Target, an endonuclease domain-containing protein from Alphaproteobacteria: MYEFAKAMRNDPTDAEYRLWYHLSNRQLLNHKFRRQHPIPPYIVDFCCIEKKIIIELDGGQHAEDGHAIYDKKRDEFLKNAGYDVIRFWNQEVMKNIDSVIETILYKLEHKY

Starting binder, a nanobody (VHH): EVQLVESGGGLVQAGGSLRLSCVASGITIIDYIMAWYRQPPGNERDWVATIFGSIIVYADSVKGRFTVSRDNAKNTLYLQMNSLEPEDTATYYCWDVSNDIWGQGTLVTVSS

Backbone model:
């Protein structure tokens, strides 16, 4: 698992790379984020394990109706396990990174 | 301190059965996402199953042959493996997904 996650990290999307630049090395309030983190059967884009915060980037394409059902099951599972899931569009990350970071900081400050 | 200790591995003939145990200390396992993974020789760790509360999900490769259960009084997670085949040979790990804690693993060898 860790080796697989390392391989994925070496070739991220532009939005994933841009956001990771700001999340890594405990830059946000000294909290550690992980990239491509497994919460099986799912893998999430970014996760702060300590705060149970998940960050997901969305490119705007939704597959057919099956993906919508899959997303609903996934969200309920993660919420029941105590995770807060924050979603951003890739364009938000690329064009409005400061606003994205402010939103993440707010969640980090206001989660127990 | 959270610790997970797997046991029950060994050598078994194809078609046989084994039950693996994962004894947890430092947590109450019903409160957390717990998973079984396996690592075949020379390969990456593969997800086997996840349990959280009453939800249990299996990888396609083990459905119908493997069963996860939990004994809350003993704080122990089980993996019952039936109809074992040589390709099930691996080191089996339990993982506290919520706290990112792995056990040391227990080796299962299935001979033909």
């Amino acid at each position: 698992m860790y080796e697989f996650a390392k391989a994925m990290r070496n070739d991220p999307t532009d939005a994933e790379y841009r956001l990771w630049y700001h999340l890594s090395n405990r830059q946000l309030l000294n909290h550690k984020f992980r990239r491509q983190h497994p919460i099986p059967p799912y893998i999430v884009d970014f996760c702060c394990i300590e705060k149970k915060i998940i960050i997901e980037l969305d490119g705007g394409q939704h597959a057919e109706d099956g993906h919508a059902i899959y997303d609903k099951k996934r969200d309920e599972f993660l919420k029941n396990a105590g995770y807060d899931v924050i979603r951003f569009w890739n364009q938000e990350v690329m064009k409005n990174i400061d606003s994205v970071i402010e939103t993440i900081l707010y969640k980090l400050e206001h989660k127990y | 301190e959270v610790q997970l200790v797997e046991s029950g591995g060994g050598l078994v003939q194809a078609g046989g059965s084994l039950r693996l145990s994962c004894v947890a200390s430092g947590i109450t396992i019903i409160d957390y996402i717990m998973a079984w993974y396996r690592q075949p020789p020379g390969n990456e760790r593969d997800w086997v199953a996840t349990i959280f509360g009453s939800i249990i999900v299996y990888a396609d490769s083990v459905k119908g042959r493997f069963t996860v259960s939990r004994d809350n009084a003993k704080n122990t997670l089980y993996l019952q493996m039936n109809s074992l085949e040589p390709e099930d040979t691996a080191t089996y790990y339990c993982w506290d997904v919520s706290n990112d804690i792995w056990g040391q693993g227990t080796l299962v060898t299935v001979s033909s």

The target site combines helix residues (Ile49, Lys73, Phe77, Asn80, Ala81), strand residues (Arg34, His37, Pro38, Ile39, Tyr42, Lys52) and loop residues (Pro40, Pro41, Tyr83). Numbering is sequential along each chain, without an antibody scheme. All structures and binding effects here are computed, not measured, and may be mistaken.

At the start, binder Tyr37, Trp47, Thr50, Trp95 and Val97 surround target Pro40, while binder Ile33, Phe52 and Ile55 lie against target Phe77. Every mutation is made in the binder, on the running best.

If p.Asp100Gln is applied, predicted binding drops sharply. In CDR3, Asp100 forms a salt bridge with target Arg34 and touches target Ile49. The candidate has no reliable pose, probably because neutral glutamine cannot supply that charge pairing.

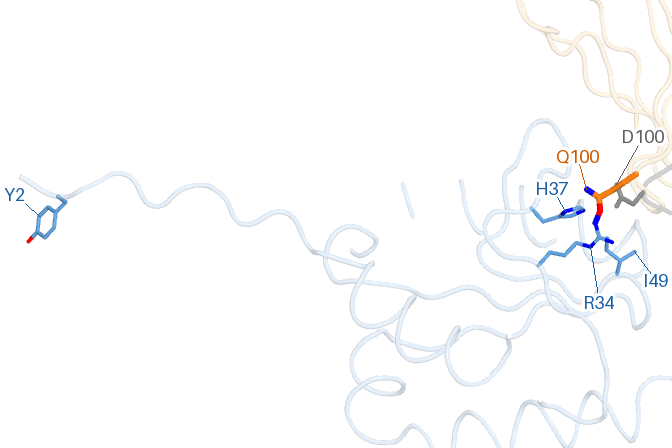
Position 100 in p.Asp100Gln, with the old side chain gray, the new one orange and target Arg34, His37 and Ile49 blue. In every panel, a dashed line is a polar contact in that particular model; the text counts only contacts that most of the models share.

The p.Ile33Glu/p.Phe52Tyr/p.Val97Leu candidate is predicted to bind far less strongly than the running best. Ile33 (CDR1) and Phe52 (CDR2) share target Phe77 and Ala81, and Val97 (CDR3) meets target Ile39 and Pro40. No convincing complex forms. A charge against this nonpolar surface is a plausible cause, though the mutations cannot be separated.

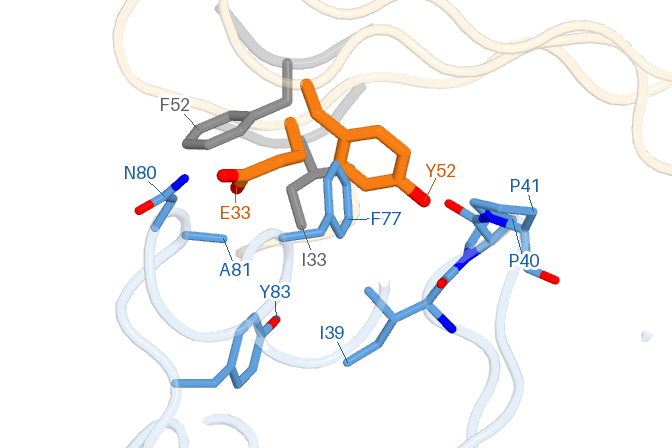
p.Phe52Tyr and p.Ile33Glu beside target Ile39, Phe77 and Ala81.

In p.Tyr32Asp/p.Ile33Asn/p.Ser98Asp, the binder's modelled hold is much weaker. Tyr32 has no stable contact, and Ser98 only grazes target Ile49, Lys52 and Tyr83. The loss of a dependable pose may owe more to polar asparagine replacing the hydrophobic Ile33.

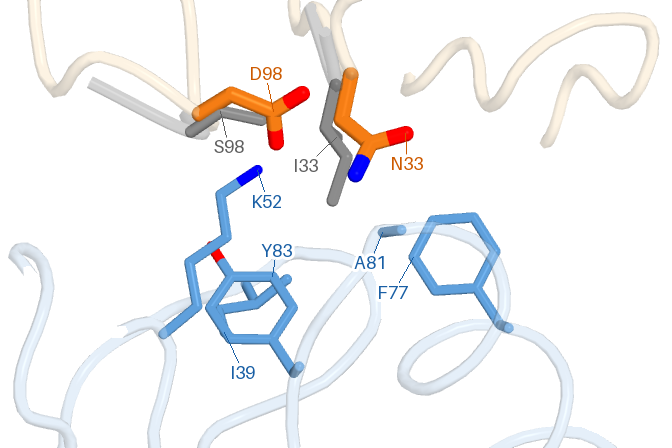
p.Ile33Asn and p.Ser98Asp near target Lys52, Phe77 and Tyr83.

Next is p.Phe52Val/p.Ile56Thr/p.Ser98Ile, which helps predicted binding and becomes the running best. The pose shifts. Val52 keeps only target Ala81, while Ile98 rests on target Ile49 and makes a backbone hydrogen bond to target Arg34. Position 56 has no lasting contact before or after.

Binder Ile33 moves from target Phe77 and Ala81 to target Ile39, Ile55 gains target Asn80, and Val57 gains target Phe77. Binder Thr50 stops packing against target Pro40 but still hydrogen-bonds to its backbone. Less bulk at 52 and more at 98 may together allow this reseating.

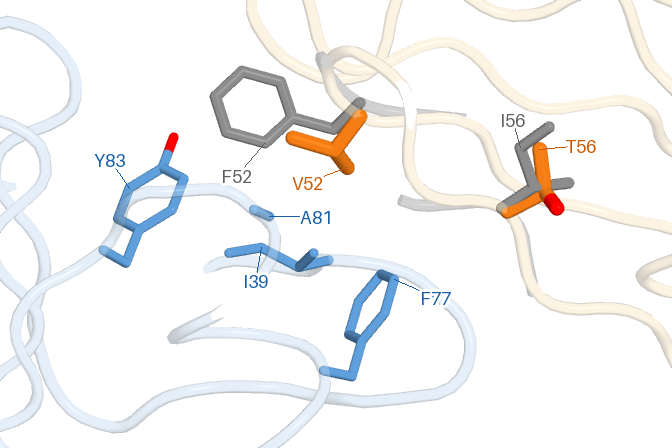
p.Phe52Val and p.Ile56Thr with target Ile39, Phe77, Ala81 and Tyr83.

What p.Ile55Arg does, basically, is leave predicted binding about as it was. This CDR2 position covers target Phe77, Asn80 and Ala81 with either residue, and binder Val52 gains target Phe77. Arginine's hydrocarbon stem can presumably stand in for isoleucine. The running best keeps Ile55.

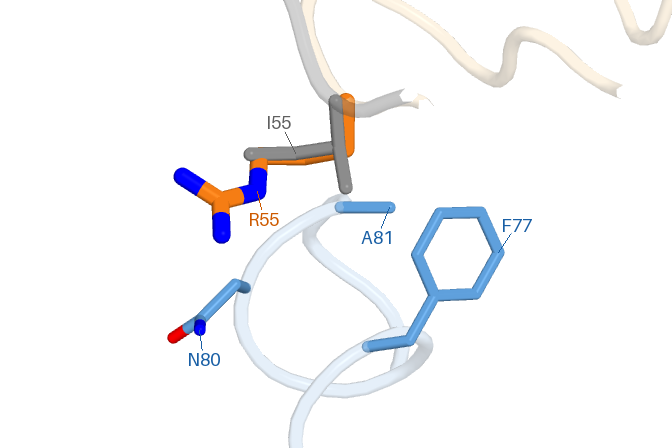
p.Ile55Arg against target Phe77, Asn80 and Ala81.

The computed outcome for p.Ile33Pro/p.Ile55Met/p.Val57Phe, against the running best, is a large loss. The original residues touch target Ile39 and the Phe77 helix, and the candidate finds no clear placement. Proline could distort CDR1, or phenylalanine could crowd the interface at 57.

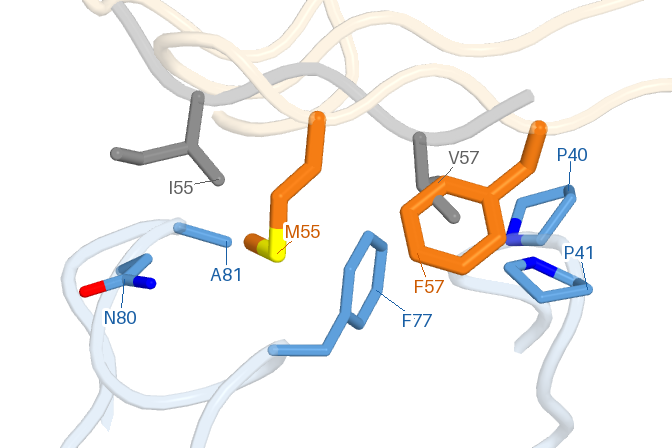
p.Val57Phe and p.Ile55Met near target Pro41, Phe77 and Asn80.

With p.Ile33Leu/p.Thr50Asp/p.Val52Ala applied, expected binding goes far down. The mutations alter contacts with target Ile39, Pro40 and Ala81, respectively, and leave the pose uncertain. Aspartate is a suspect, since its charged side chain cannot donate a hydrogen bond to the target's backbone as threonine can.

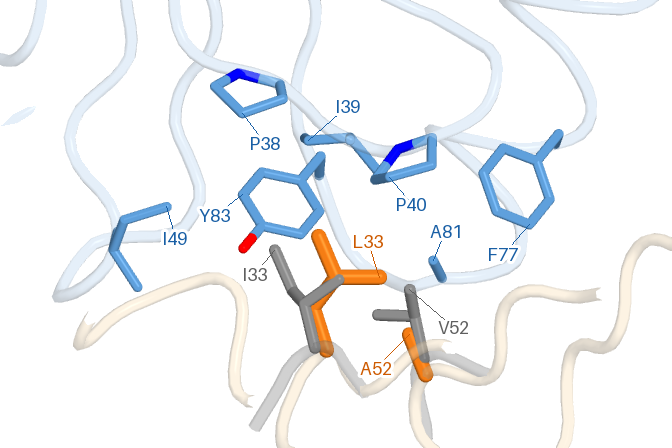
p.Ile33Leu and p.Val52Ala beside target Ile39, Ala81 and Tyr83.

Assessed against the target, p.Ile33Val/p.Thr50Tyr/p.Ile55Ala is predicted to bind much more weakly than the running best. No trustworthy pose emerges. The side chains facing target Ile39 and Phe77 shrink, while tyrosine probably puts its hydroxyl too far out to replace Thr50's bond to target Pro40.

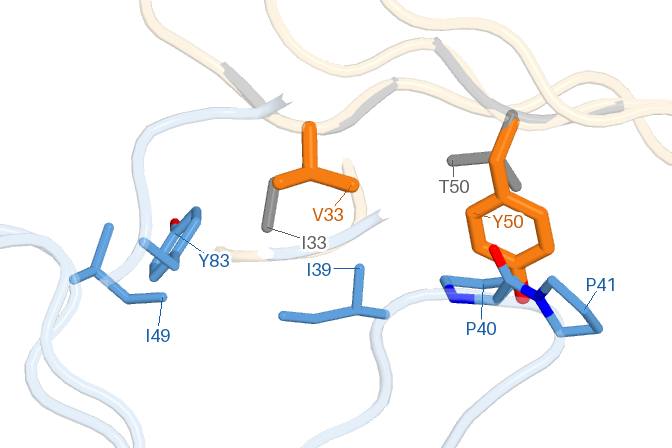
p.Thr50Tyr and p.Ile33Val around target Ile39, Pro40 and Pro41.

In p.Thr50Asn, the predicted hold is far weaker. This isolates the CDR2 residue bonded to the backbone of target Pro40. Asparagine can also donate hydrogen bonds, yet the binder no longer docks convincingly, suggesting that reach and shape matter as well as polarity.

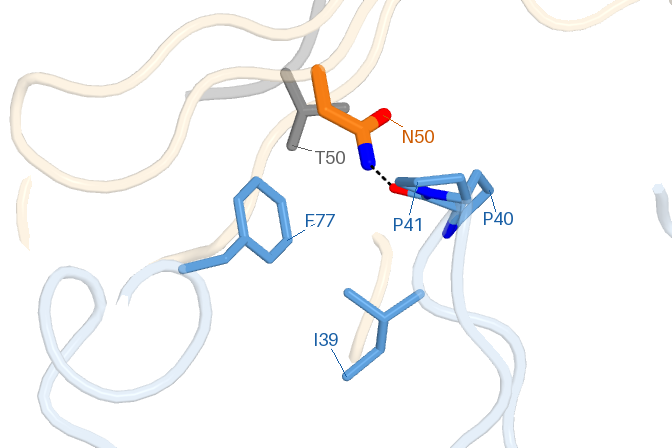
p.Thr50Asn next to target Ile39, Pro40 and Pro41.

Evaluated alone, p.Ile55Pro helps modelled binding and is carried forward. Proline retains target Phe77, Asn80 and Ala81, while binder Thr50 regains packing on target Pro40 and Val52 reaches target Phe77. The ring may steady CDR2. The new Val52 contact is unlikely to be the whole explanation, since it also appears with Arg55.

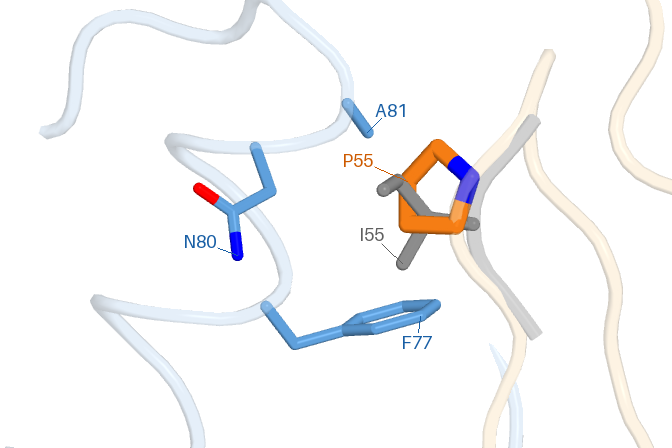
p.Ile55Pro facing target Phe77, Asn80 and Ala81.

The effect of p.Ile33Val/p.Val52Glu/p.Thr56His is to reduce predicted binding severely. Ile33 contacts target Ile39, Val52 sits on target Phe77 and Ala81, and Thr56 just brushes target Phe77. The candidate lacks a credible pose, perhaps because Glu52 would bury a charge among nonpolar groups.

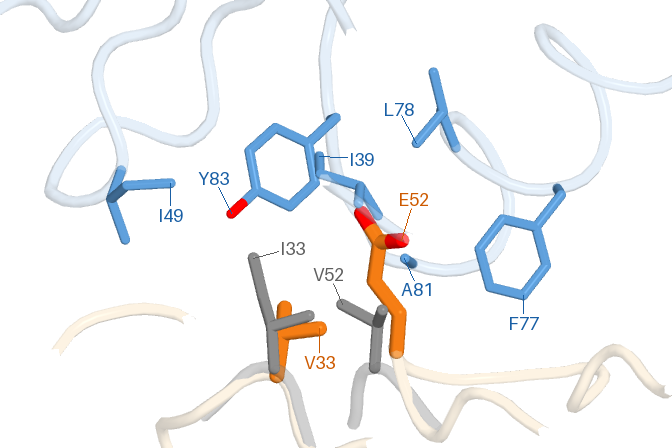
p.Val52Glu and p.Ile33Val with target Ile39, Phe77 and Ala81.

For p.Val52Phe/p.Thr56Ser/p.Val97Asp, the computed outcome is a heavy loss relative to the running best. Its placement is unresolved. Aspartate replaces a hydrophobic contact with target Pro38 and Pro40, and Phe52, though accommodated at the start, may be too large for the shifted pose.

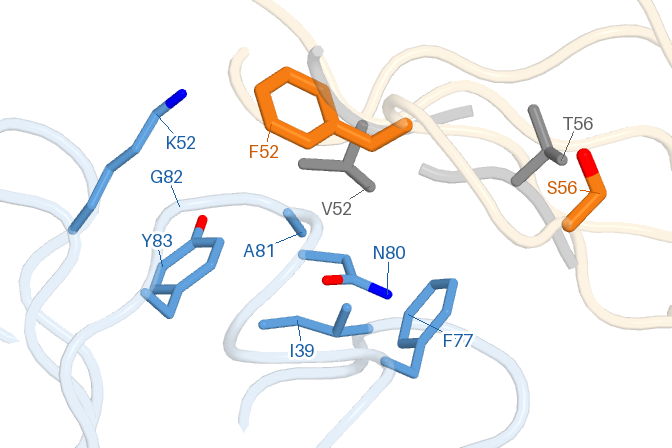
p.Val52Phe and p.Thr56Ser near target Phe77, Ala81 and Tyr83.

If p.Ile98Thr is applied, predicted binding stays roughly flat. Threonine preserves both the contact with target Ile49 and the hydrogen bond to target Arg34. That bond uses the binder's backbone, so a similarly branched side chain can plausibly substitute. Ile98 stays.

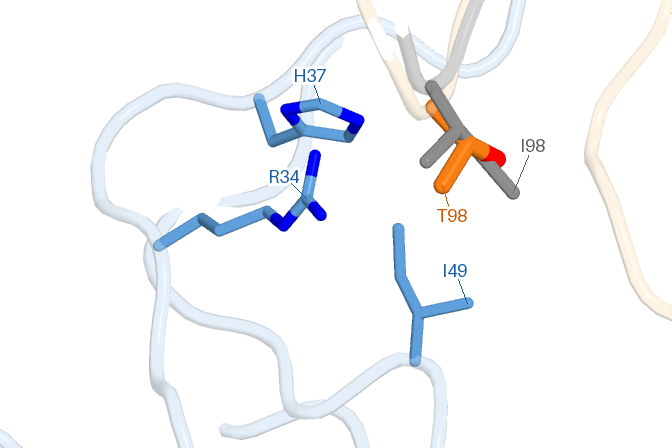
p.Ile98Thr beside target Arg34, His37 and Ile49.

The p.Ile33Asp/p.Pro55Glu/p.Ile98Arg candidate is expected to bind less strongly than the running best. Asp33 trades packing on target Ile39 for a hydrogen bond to target Tyr83, and Glu55 keeps proline's partners. Arg98 retains the old contacts but brings positive charge close to target Lys52, while binder Thr50 loses packing on target Pro40. Repulsion and reduced packing may outweigh the new bond.

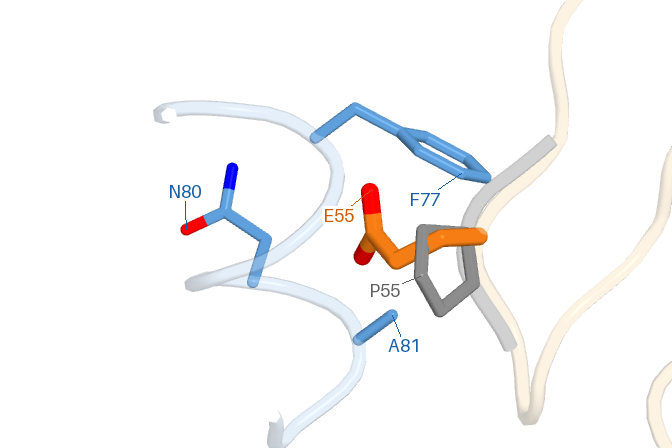
p.Pro55Glu alongside target Phe77, Asn80 and Ala81.

In p.Thr50Val, the modelled hold is much weaker. Thr50 both packs against target Pro40 and bonds to its backbone. Valine has nearly the same shape but no hydroxyl, and gives no reliable pose. Together with the asparagine result, this suggests that the site needs a small, precisely placed hydrogen-bond donor.

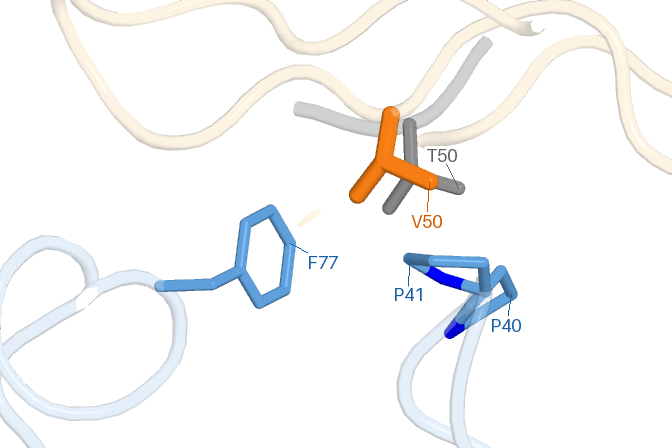
p.Thr50Val by target Pro40, Pro41 and Phe77.

Evaluation of p.Val52Thr/p.Val57Lys/p.Ile98Phe shows it hurting predicted binding badly. Val52 and Val57 make hydrophobic contacts with target Phe77, Val57 also meets target Pro41, and Ile98 lies on target Ile49. The complex becomes ill-defined, which could reflect added polarity and charge in CDR2 or excess bulk at 98.

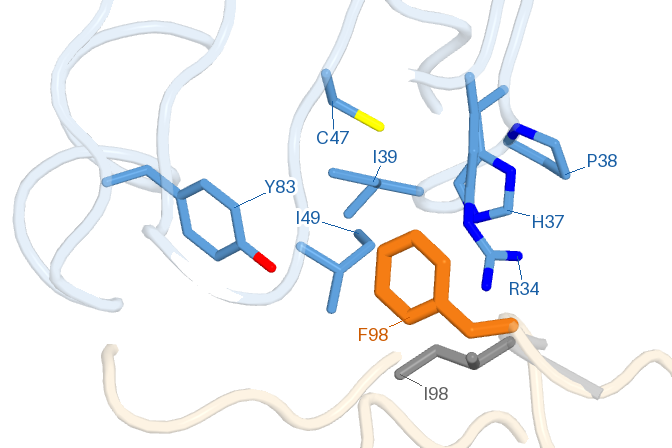
p.Ile98Phe among target Arg34, Ile49 and Tyr83.

What p.Val57Leu does is boost predicted binding, making it the running best. Leucine keeps target Pro41 and Phe77 and extends to target Tyr42. The extra carbon appears to fill space between the target's loop and helix without adding a charge or a bulky ring.

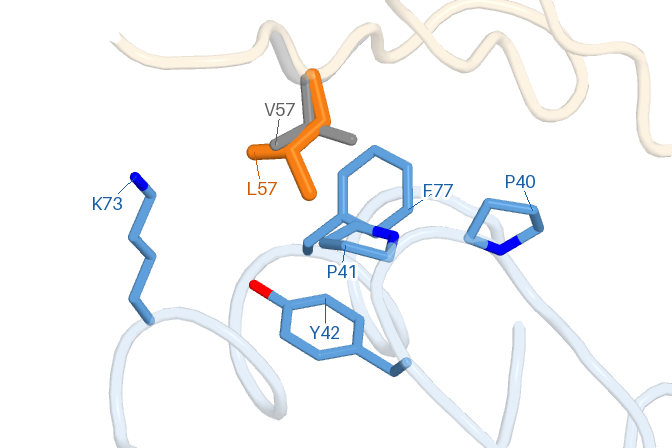
p.Val57Leu amid target Pro41, Tyr42, Lys73 and Phe77.

The predicted outcome for p.Ile33Leu/p.Thr50His/p.Val52Leu is a steep loss against the running best. No dependable pose remains. The leucines keep hydrophobic side chains where the binder meets target Ile39, Phe77 and Ala81, so losing Thr50's bond to target Pro40 is the likelier cause, although Leu52 may also crowd the helix.

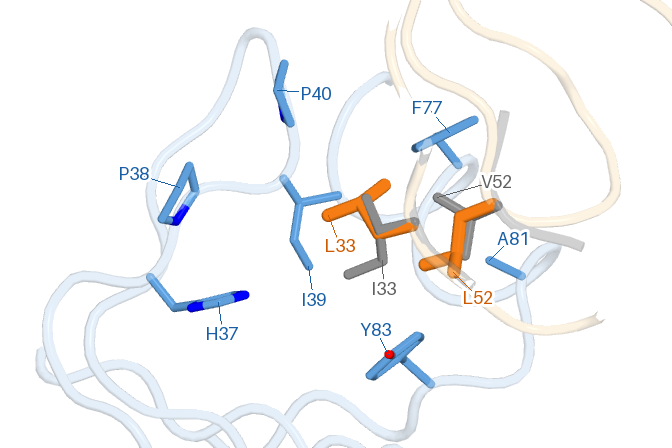
p.Val52Leu and p.Ile33Leu near target Ile39, Phe77 and Ala81.

If p.Tyr32His/p.Ile33Leu/p.Pro55Thr is applied, predicted binding goes up, and the mutations are kept. His32, like tyrosine, has no stable contact, and Leu33 stays on target Ile39. Thr55 retains target Phe77, Asn80 and Ala81 and adds a hydrogen bond to the Asn80 backbone.

Elsewhere, binder Ala35 gains target Pro40, framework Asp60 forms a salt bridge with target Lys73, and Val52 loses target Phe77. The new polar contacts may explain the gain, but no mutation is isolated. Leu33 is evidently tolerated here, which points to its companion mutations in the earlier losses.

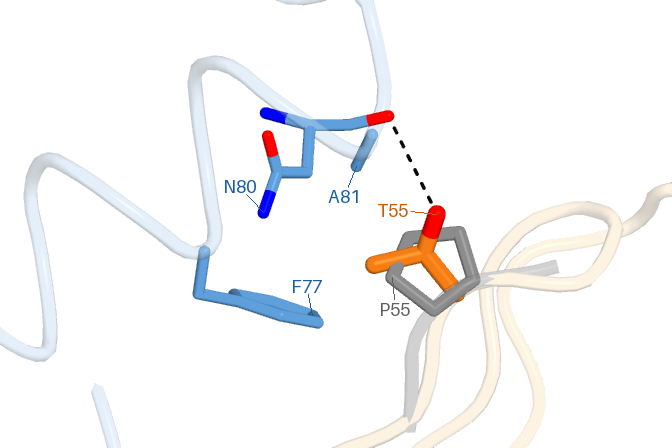
p.Pro55Thr with target Phe77, Asn80 and Ala81.

This candidate is the overall best, with a confidently modelled interface and far better predicted binding than the start. It carries p.Tyr32His/p.Ile33Leu/p.Phe52Val/p.Ile55Thr/p.Ile56Thr/p.Val57Leu/p.Ser98Ile.

Final sequence: EVQLVESGGGLVQAGGSLRLSCVASGITIIDHLMAWYRQPPGNERDWVATIVGSTTLYADSVKGRFTVSRDNAKNTLYLQMNSLEPEDTATYYCWDVINDIWGQGTLVTVSS

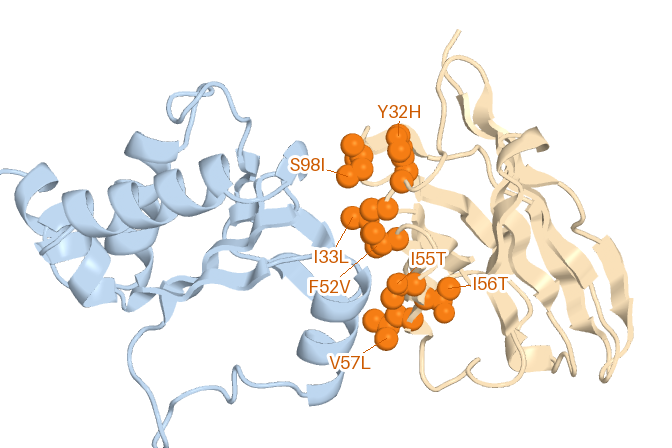
The whole final complex, with the target pale blue, the binder pale orange and side chains differing from the start as orange spheres.

The predictions favor a mostly hydrophobic cradle around target Pro38 to Pro41, made by binder Leu33, Ala35, Tyr37, Trp47, Trp95 and Val97. Within it, they favor Thr50 bonded to the backbone of target Pro40. Every candidate that replaces this threonine fares far worse.

Along the target's helix, they favor a compact valine at binder position 52 and a leucine at 57 that reaches target Tyr42. Position 55 is more permissive: proline improves on isoleucine, and threonine offers a hydrogen bond to target Asn80. At 98, isoleucine or threonine suits target Ile49 while the backbone engages target Arg34. Binder Asp60 pairs with target Lys73. Asp100 is worth retaining because of its role in the starting pose, although it is not among the final contacts.

The predictions argue against charges at binder positions 33, 52, 57 and 97, aromatic bulk at 52, 57 or 98 in the shifted pose, and positive charge near target Lys52. These cautions are tentative, since they all come from combined mutations.